Engineer: How does a binder grip a surface where exposed hydrophobic side chains lie among arginines and lysines? It has to cover the former without stranding the charges. Our target is a DUF4087 domain-containing protein from Pseudomonadota, and the binder is a 94-residue helical minibinder.

Target: MTLSLTRRHAKRARATATASPSRRSGSHLLAALALAFGVQHAHAAEIRCGWLENPTPANWWLTDRTGSWTLSTMGGPEADGMDLIPDMSGKQYVETNGPHGYGCACLTVITDKQERRIVKVLKAKQLPLSRCQRDKRLKEPE

Starting binder: EELLFKYGEAVRIDVEMFRESKDPDERESALILLAETLLDMVEKNPDIDVKEMEELLELLEELIEKVSDDPEKRKDVEEELSIDIKELKEILSQ

Folding the sequences together gives this model.
């Protein structure tokens, strides 16, 4: 972690040793982790959850509550870390085109917000289809 | 009690992402990941320490209460995750 920029949102690292036994965390865990991270908004990791769509080879995007984020297009750029996306085939995946289709997932990502792209996948977790289907702010792909 | 330190990288990262974000939707996403991480732990590790998992479940419940200043958002998140919490409690009571 570095202290590079965020004057209003400086992060602090912290330390040790207290647990909140009942409801509230103890005082030691307030900003415990955060060192002021030297990364600016453009490179901070984010968690985005929604429909992970791969209806045709090499074309991938994640549609979360804010809209679509492109991971890959055929002939175009591809996010780093695509191999972290697990094999999603099975009962919790909708096959729309042979082995291709969509599922529900949370990805930890680095985005380019201007281009609405995911430039790097750091972690990917498949969720039950029902989680995205229950979310009224998501429209299930067709 | 240093619960985050005891439970490895996946839990720690999910909680850190929650605490570092001010966006309630991103906070909710972190909680969804945490709930799924806890479910994976209990499903893949039949000898897991039940008391430690109950402490992590309490942490999840605490963080849900802190997801947003908006009471409607807190209620929506609580309802969304109630299924996972119920499932975890059922598994841990066996």
């Amino acid at each position: 972690m570095t202290l590079s920029l965020t004057r209003r949102h400086a992060k602090r690292a912290r330390a040790t040793a207290t647990a909140s036994p009942s409801r509230r965390s103890g005082s030691h865990l307030l900003a415990a982790l955060a060192l002021a991270f030297g990364v600016q908004h453009a490179h901070a990791a984010e968690i985005r959850c929604g429909w992970l769509e791969n209806p045709t080879p090499a074309n991938w995007w994640l549609t979360d509550r804010t809209g679509s984020w492109t991971l890959s297009t055929m002939g175009g750029p591809e996010a780093d870390g695509m191999d972290l996306i697990p094999d999603m085939s099975g009962k919790q995946y909708v096959e729309t085109n042979g082995p291709h289709g969509y599922g529900c997932a949370c990805l930890t990502v680095i985005t380019d917000k201007q281009e609405r792209r995911i430039v790097k996948v750091l972690k990917a977790k498949q969720l039950p289809l029902s989680r995205c289907q229950r979310d009224k702010r998501l429209k299930e792909p067709e | 009690e240093e619960l985050l330190f005891k439970y490895g990288e996946a839990v720690r990262i999910d909680v850190e992402m929650f605490r570092e974000s001010k966006d309630p939707d991103e906070r909710e996403s972190a909680l969804i990941l945490l709930a799924e991480t806890l479910l994976d732990m209990v499903e893949k590790n039949p000898d897991i320490d039940v008391k430690e998992m109950e402490e992590l479940l309490e942490l999840l419940e605490e963080l849900i209460e802190k997801v947003s200043d908006d009471p409607e958002k807190r209620k929506d998140v609580e309802e969304e995750l109630s299924i996972d919490i119920k499932e975890l409690k059922e598994i841990l009571s066996q």

Analyst: All structures and binding effects here come from computer prediction, with nothing measured at the bench.

Engineer: What does Leu33 to Pro do in binder helix 2?

Analyst: It is strongly disfavored by the calculation. Leu33 rests against target Ile47, Cys106 and Lys125, whereas the proline candidate cannot be placed reliably. Proline probably both shrinks that hydrophobic contact and disturbs the helix.

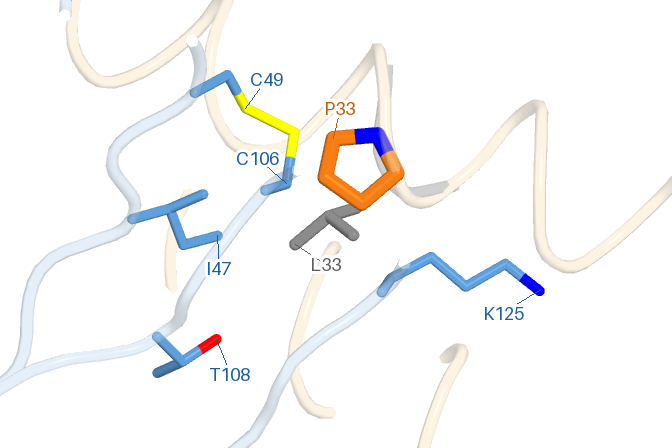
Leu33 to Pro, overlaid on the parent pose near target Ile47, Cys106 and Lys125, with the old side chain gray, the new orange and target residues blue. In every panel, a dashed line is a polar contact in that particular model; the discussion ignores those that don't recur across predictions.

Engineer: And Leu33 to Val, with Glu62 to Gln and Lys73 to Arg?

Analyst: That comes out behind in the prediction, with no dependable binding geometry. In the parent sequence, Glu62 has no stable target partner, and Lys73 lies near target Arg65 and Arg137. Valine is shorter than leucine and less suited to helices, a plausible cause that these combined mutations cannot isolate.

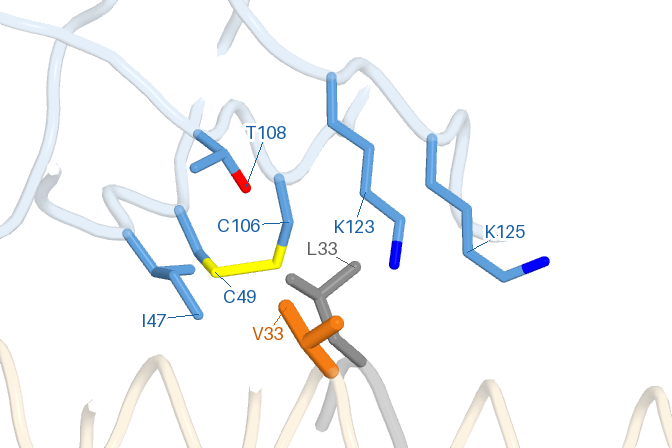
Leu33 to Val beside target Ile47, Cys106 and Lys125.

Engineer: What about Glu80 to Asn in helix 4?

Analyst: It is expected to help, and this candidate becomes the parent sequence. A salt bridge to target Arg134 gives way to hydrogen bonds with target Arg131 and Asp135, including a backbone bond to Arg131. A neutral amide may suit these mixed charges. Meanwhile, binder Glu36 loses its salt bridge to Arg131.

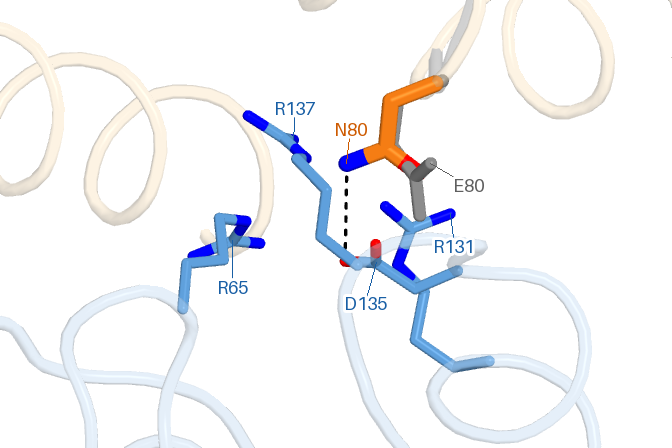
Glu80 to Asn near target Arg131 and Asp135, with the old binder overlaid on the new pose.

Engineer: How does Glu36 to His in helix 2 fare?

Analyst: It comes out far ahead in the prediction and is kept. Glutamate touches target Leu127, while histidine reaches both Leu127 and Pro128. A compact ring probably fits this nonpolar spot better than an acid lacking a charge partner.

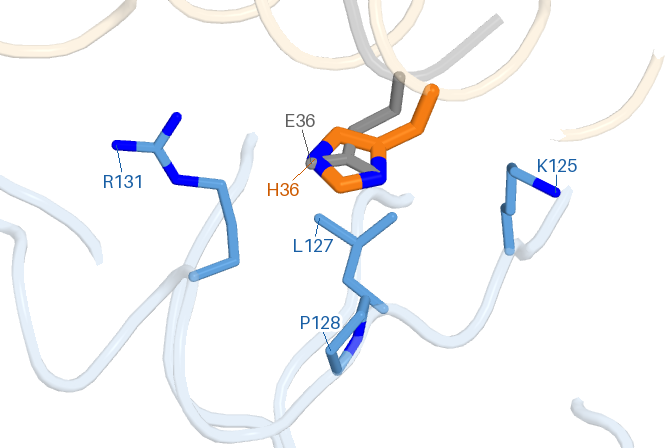
Glu36 to His beside target Leu127 and Pro128.

Engineer: Suppose helix 2 takes Ala30 to Ile, His36 to Trp and Asp40 to Met.

Analyst: The set is expected to hurt badly. In the parent sequence, Ala30 grazes target Ile47, His36 meets Leu127 and Pro128, and Asp40 pairs with Lys125. The candidate has no trustworthy placement, so crowding and the loss of that salt bridge are only possible explanations.

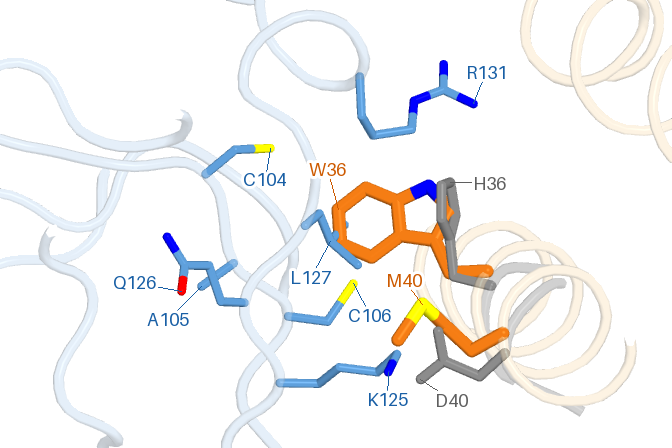
His36 to Trp and Asp40 to Met, overlaid on the parent pose near target Lys125 and Leu127.

Engineer: And Asp14 to Pro in helix 1?

Analyst: It comes out level in the prediction, so Asp14 stays. Aspartate only brushes target Ile47 and Lys123, and proline still brushes Ile47. Some contacts disappear elsewhere, including binder Glu26's salt bridge to target Arg48, without evident cost.

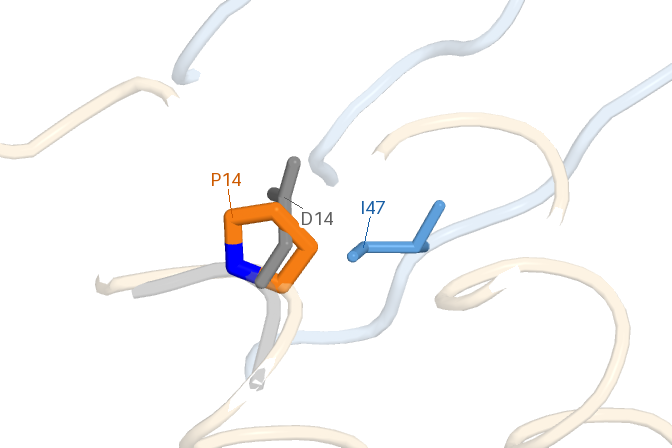
Asp14 to Pro near target Ile47, with the old binder overlaid on the new pose.

Engineer: What of Met17 to Ile, Glu26 to Val and Asp40 to Glu, across helices 1 and 2?

Analyst: The trio is favored by the calculation and enters the parent sequence. Ile17 keeps methionine's contacts with target Glu46 and Ile47 but drops Ala45 and Thr108. Val26 still touches Glu46, shedding a like-charge pairing along with the salt bridge to target Arg48. Binder Asp23 picks up that bridge, though it too lies near Glu46. Glu40 preserves the bridge to target Lys125, while His36 loses target Pro128. Uncharged packing against Glu46 may help, but no single mutation can take the credit.

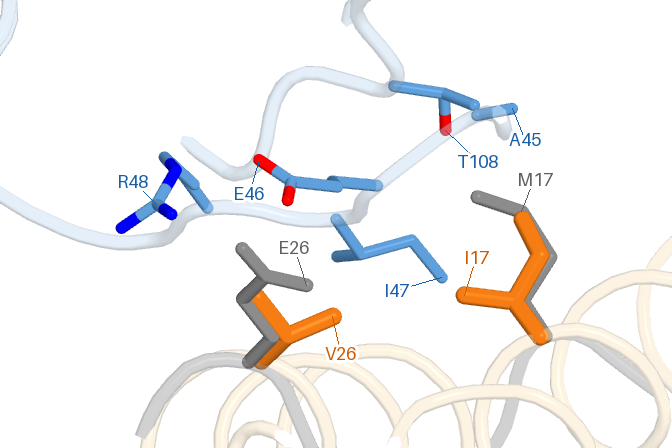
Met17 to Ile and Glu26 to Val near target Glu46, Ile47 and Arg48, with the old binder overlaid on the new pose.

Engineer: How about Asp14 to Tyr, Ile17 to Thr and Asn80 to Gln?

Analyst: That candidate falls far behind in the prediction. The binder shifts, and Tyr14 retains target Ile47 while Thr17 loses target Glu46. Gln80 keeps the backbone bond to target Arg131 but loses the other hydrogen bonds, merely resting against Asp135. Its extra length may misplace the amide, although the other mutations could share the blame.

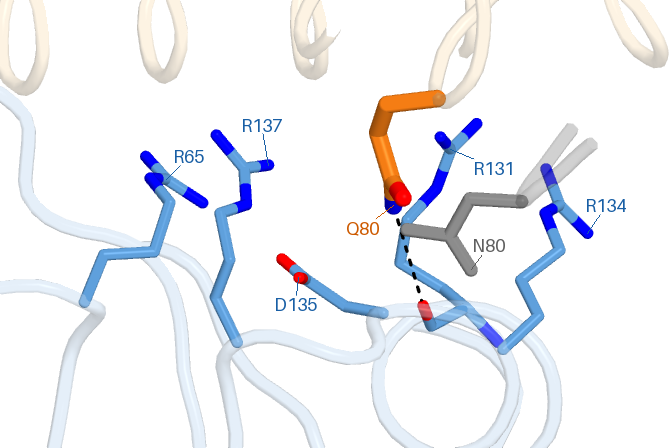
Asn80 to Gln beside target Arg131 and Asp135.

Engineer: What happens with Glu16 to Ser in helix 1?

Analyst: The calculation is indifferent, and the parent sequence stands. Neither side chain engages the target consistently.

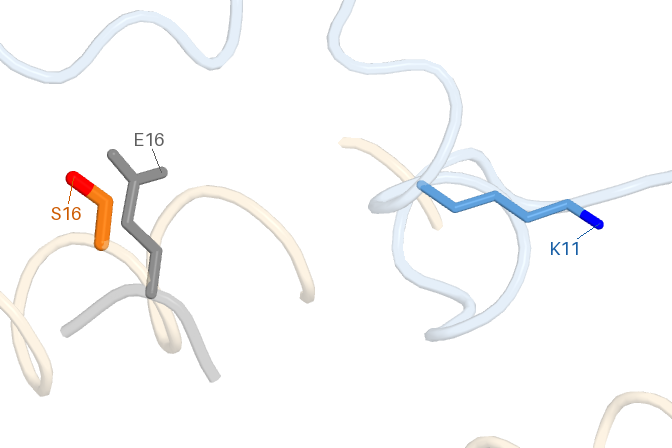
Glu16 to Ser with target Lys11.

Engineer: And Asp84 to Asn in helix 4?

Analyst: It is expected to make little difference and is not kept. Salt bridges to target Arg131 and Arg134 become a hydrogen bond to Arg131, the binder moves, and its Ile83 leaves Arg134. The contacts do not explain why this is tolerated.

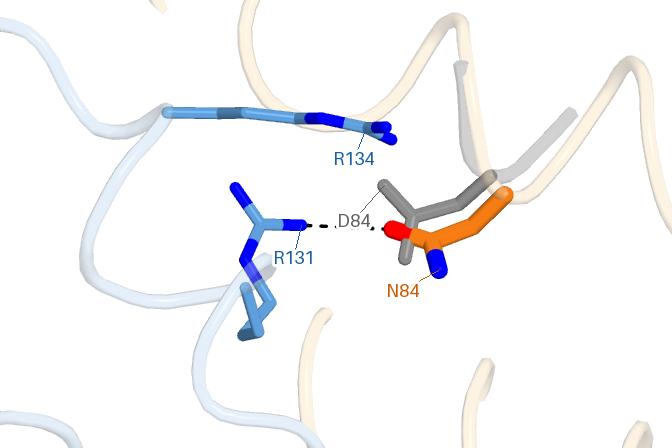
Asp84 to Asn beside target Arg131 and Arg134.

Engineer: What does Leu56 to Val do in helix 3?

Analyst: It ties in the prediction, so leucine remains. Neither residue has a lasting target contact. In the shifted pose, target Arg65 gains a salt bridge to binder Asp25 but also sits near positive Lys73 of the binder.

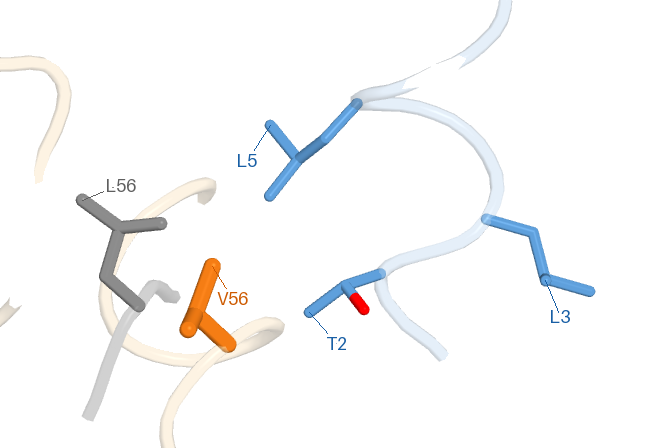
Leu56 to Val with target Thr2, Leu3 and Leu5.

Engineer: How about Val15 to Lys in helix 1?

Analyst: It is neither favored nor disfavored by the calculation, and valine stays. The pose changes, but lysine, like valine, finds no regular partner on the target.

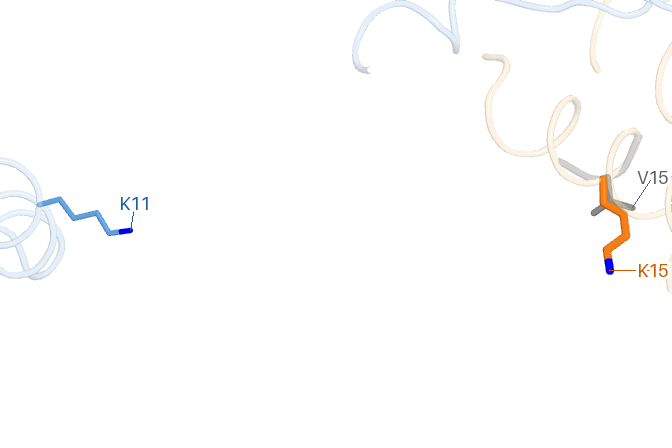
Val15 to Lys with target Lys11.

Engineer: And Ile85 to Val in helix 4?

Analyst: It comes out about even in the prediction and is set aside. Neither residue holds a target contact, and new bonds between binder Asp25 and target Arg65 bring no apparent advantage.

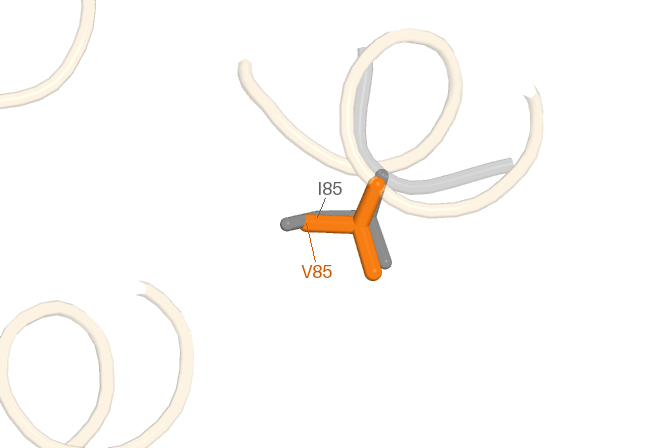
Ile85 to Val, with no target residue near enough to draw.

Engineer: What about Asp23 to Tyr in a loop, with His36 to Met and Asp84 to Trp?

Analyst: Together they are heavily disfavored by the calculation. Tyr23 trades the bridge to target Arg48 for contact with Lys113. Met36 keeps target Leu127 but loses histidine's contact with Lys125. Trp84 leans on target Arg131, replacing the bridges to Arg131 and Arg134. The binder shifts, and its Asn80 loses the backbone bond. Removing charge pairs at both ends of the site while adding bulk may be too much.

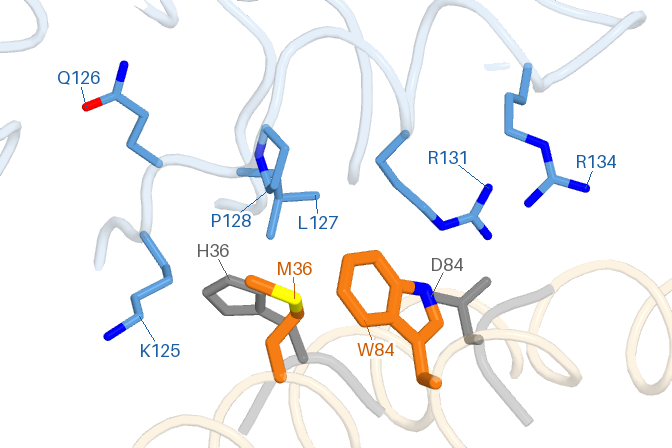
His36 to Met and Asp84 to Trp near target Lys125, Leu127, Arg131 and Arg134.

Engineer: How does Arg12 to Glu in helix 1 fare?

Analyst: It is expected neither to help nor to hurt, so Arg12 remains. Neither charge has a persistent target partner, though binder Asp25 gains a bridge to target Arg137.

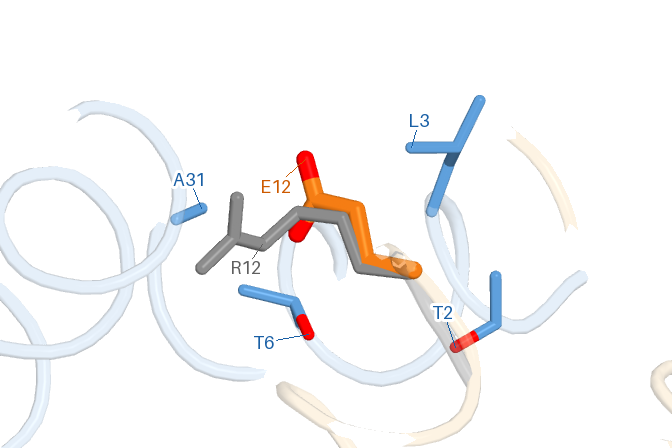
Arg12 to Glu near target Thr2, Leu3 and Thr6, with the old binder overlaid on the new pose.

Engineer: And Arg19 to Ser in the same helix?

Analyst: It draws level in the prediction and is not adopted. Position 19 lacks a stable target contact either way, although the binder shifts and its Arg12 meets target Leu29.

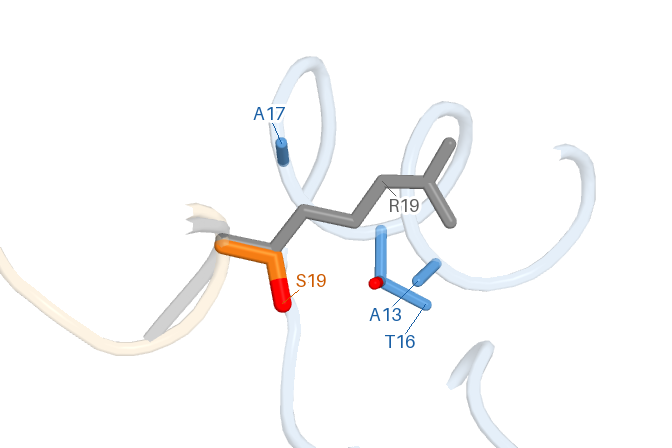
Arg19 to Ser near target Ala13, Thr16 and Ala17, with the old binder overlaid on the new pose.

Engineer: Which candidate is best overall?

Analyst: The one carrying Met17 to Ile, Glu26 to Val, Glu36 to His, Asp40 to Glu and Glu80 to Asn. It comes out far ahead of the start in the prediction, with a confidently modelled interface.

Its sequence is: EELLFKYGEAVRIDVEIFRESKDPDVRESALILLAHTLLEMVEKNPDIDVKEMEELLELLEELIEKVSDDPEKRKDVEENLSIDIKELKEILSQ

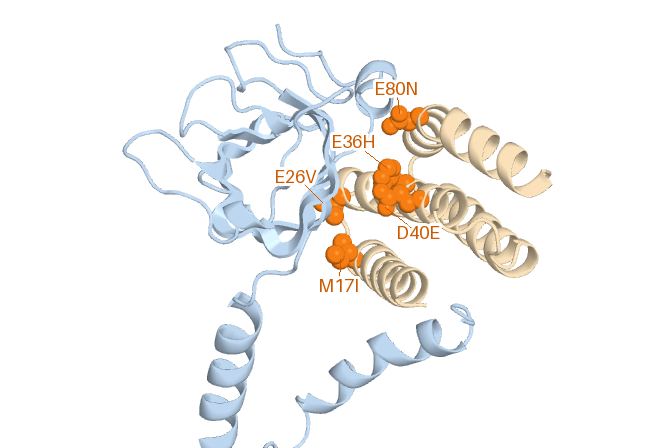
The final complex, with the target pale blue, the binder pale orange and side chains that differ from the start as orange spheres.

Engineer: So what does this target want from a binder?

Analyst: The predictions favor a hydrophobic center on helix 2, with Leu33 against target Ile47 and Cys106, and Ile32 against target Cys49. Alongside, they favor histidine at 36 against target Leu127, with an acid at 40 facing target Lys125. On helix 4, the short amide of Asn80 suits target Arg131 and Asp135, and position 84 accepts aspartate or asparagine. Nonpolar Ile17 and Val26 cover target Glu46, though they are supported only as a set with Glu40.

The calculations argue against proline at 33 and, less specifically, against combinations that shorten that side chain, lengthen the amide at 80, or replace salt-bridging acids with bulky residues. Single mutations away from the interface are expected to change little.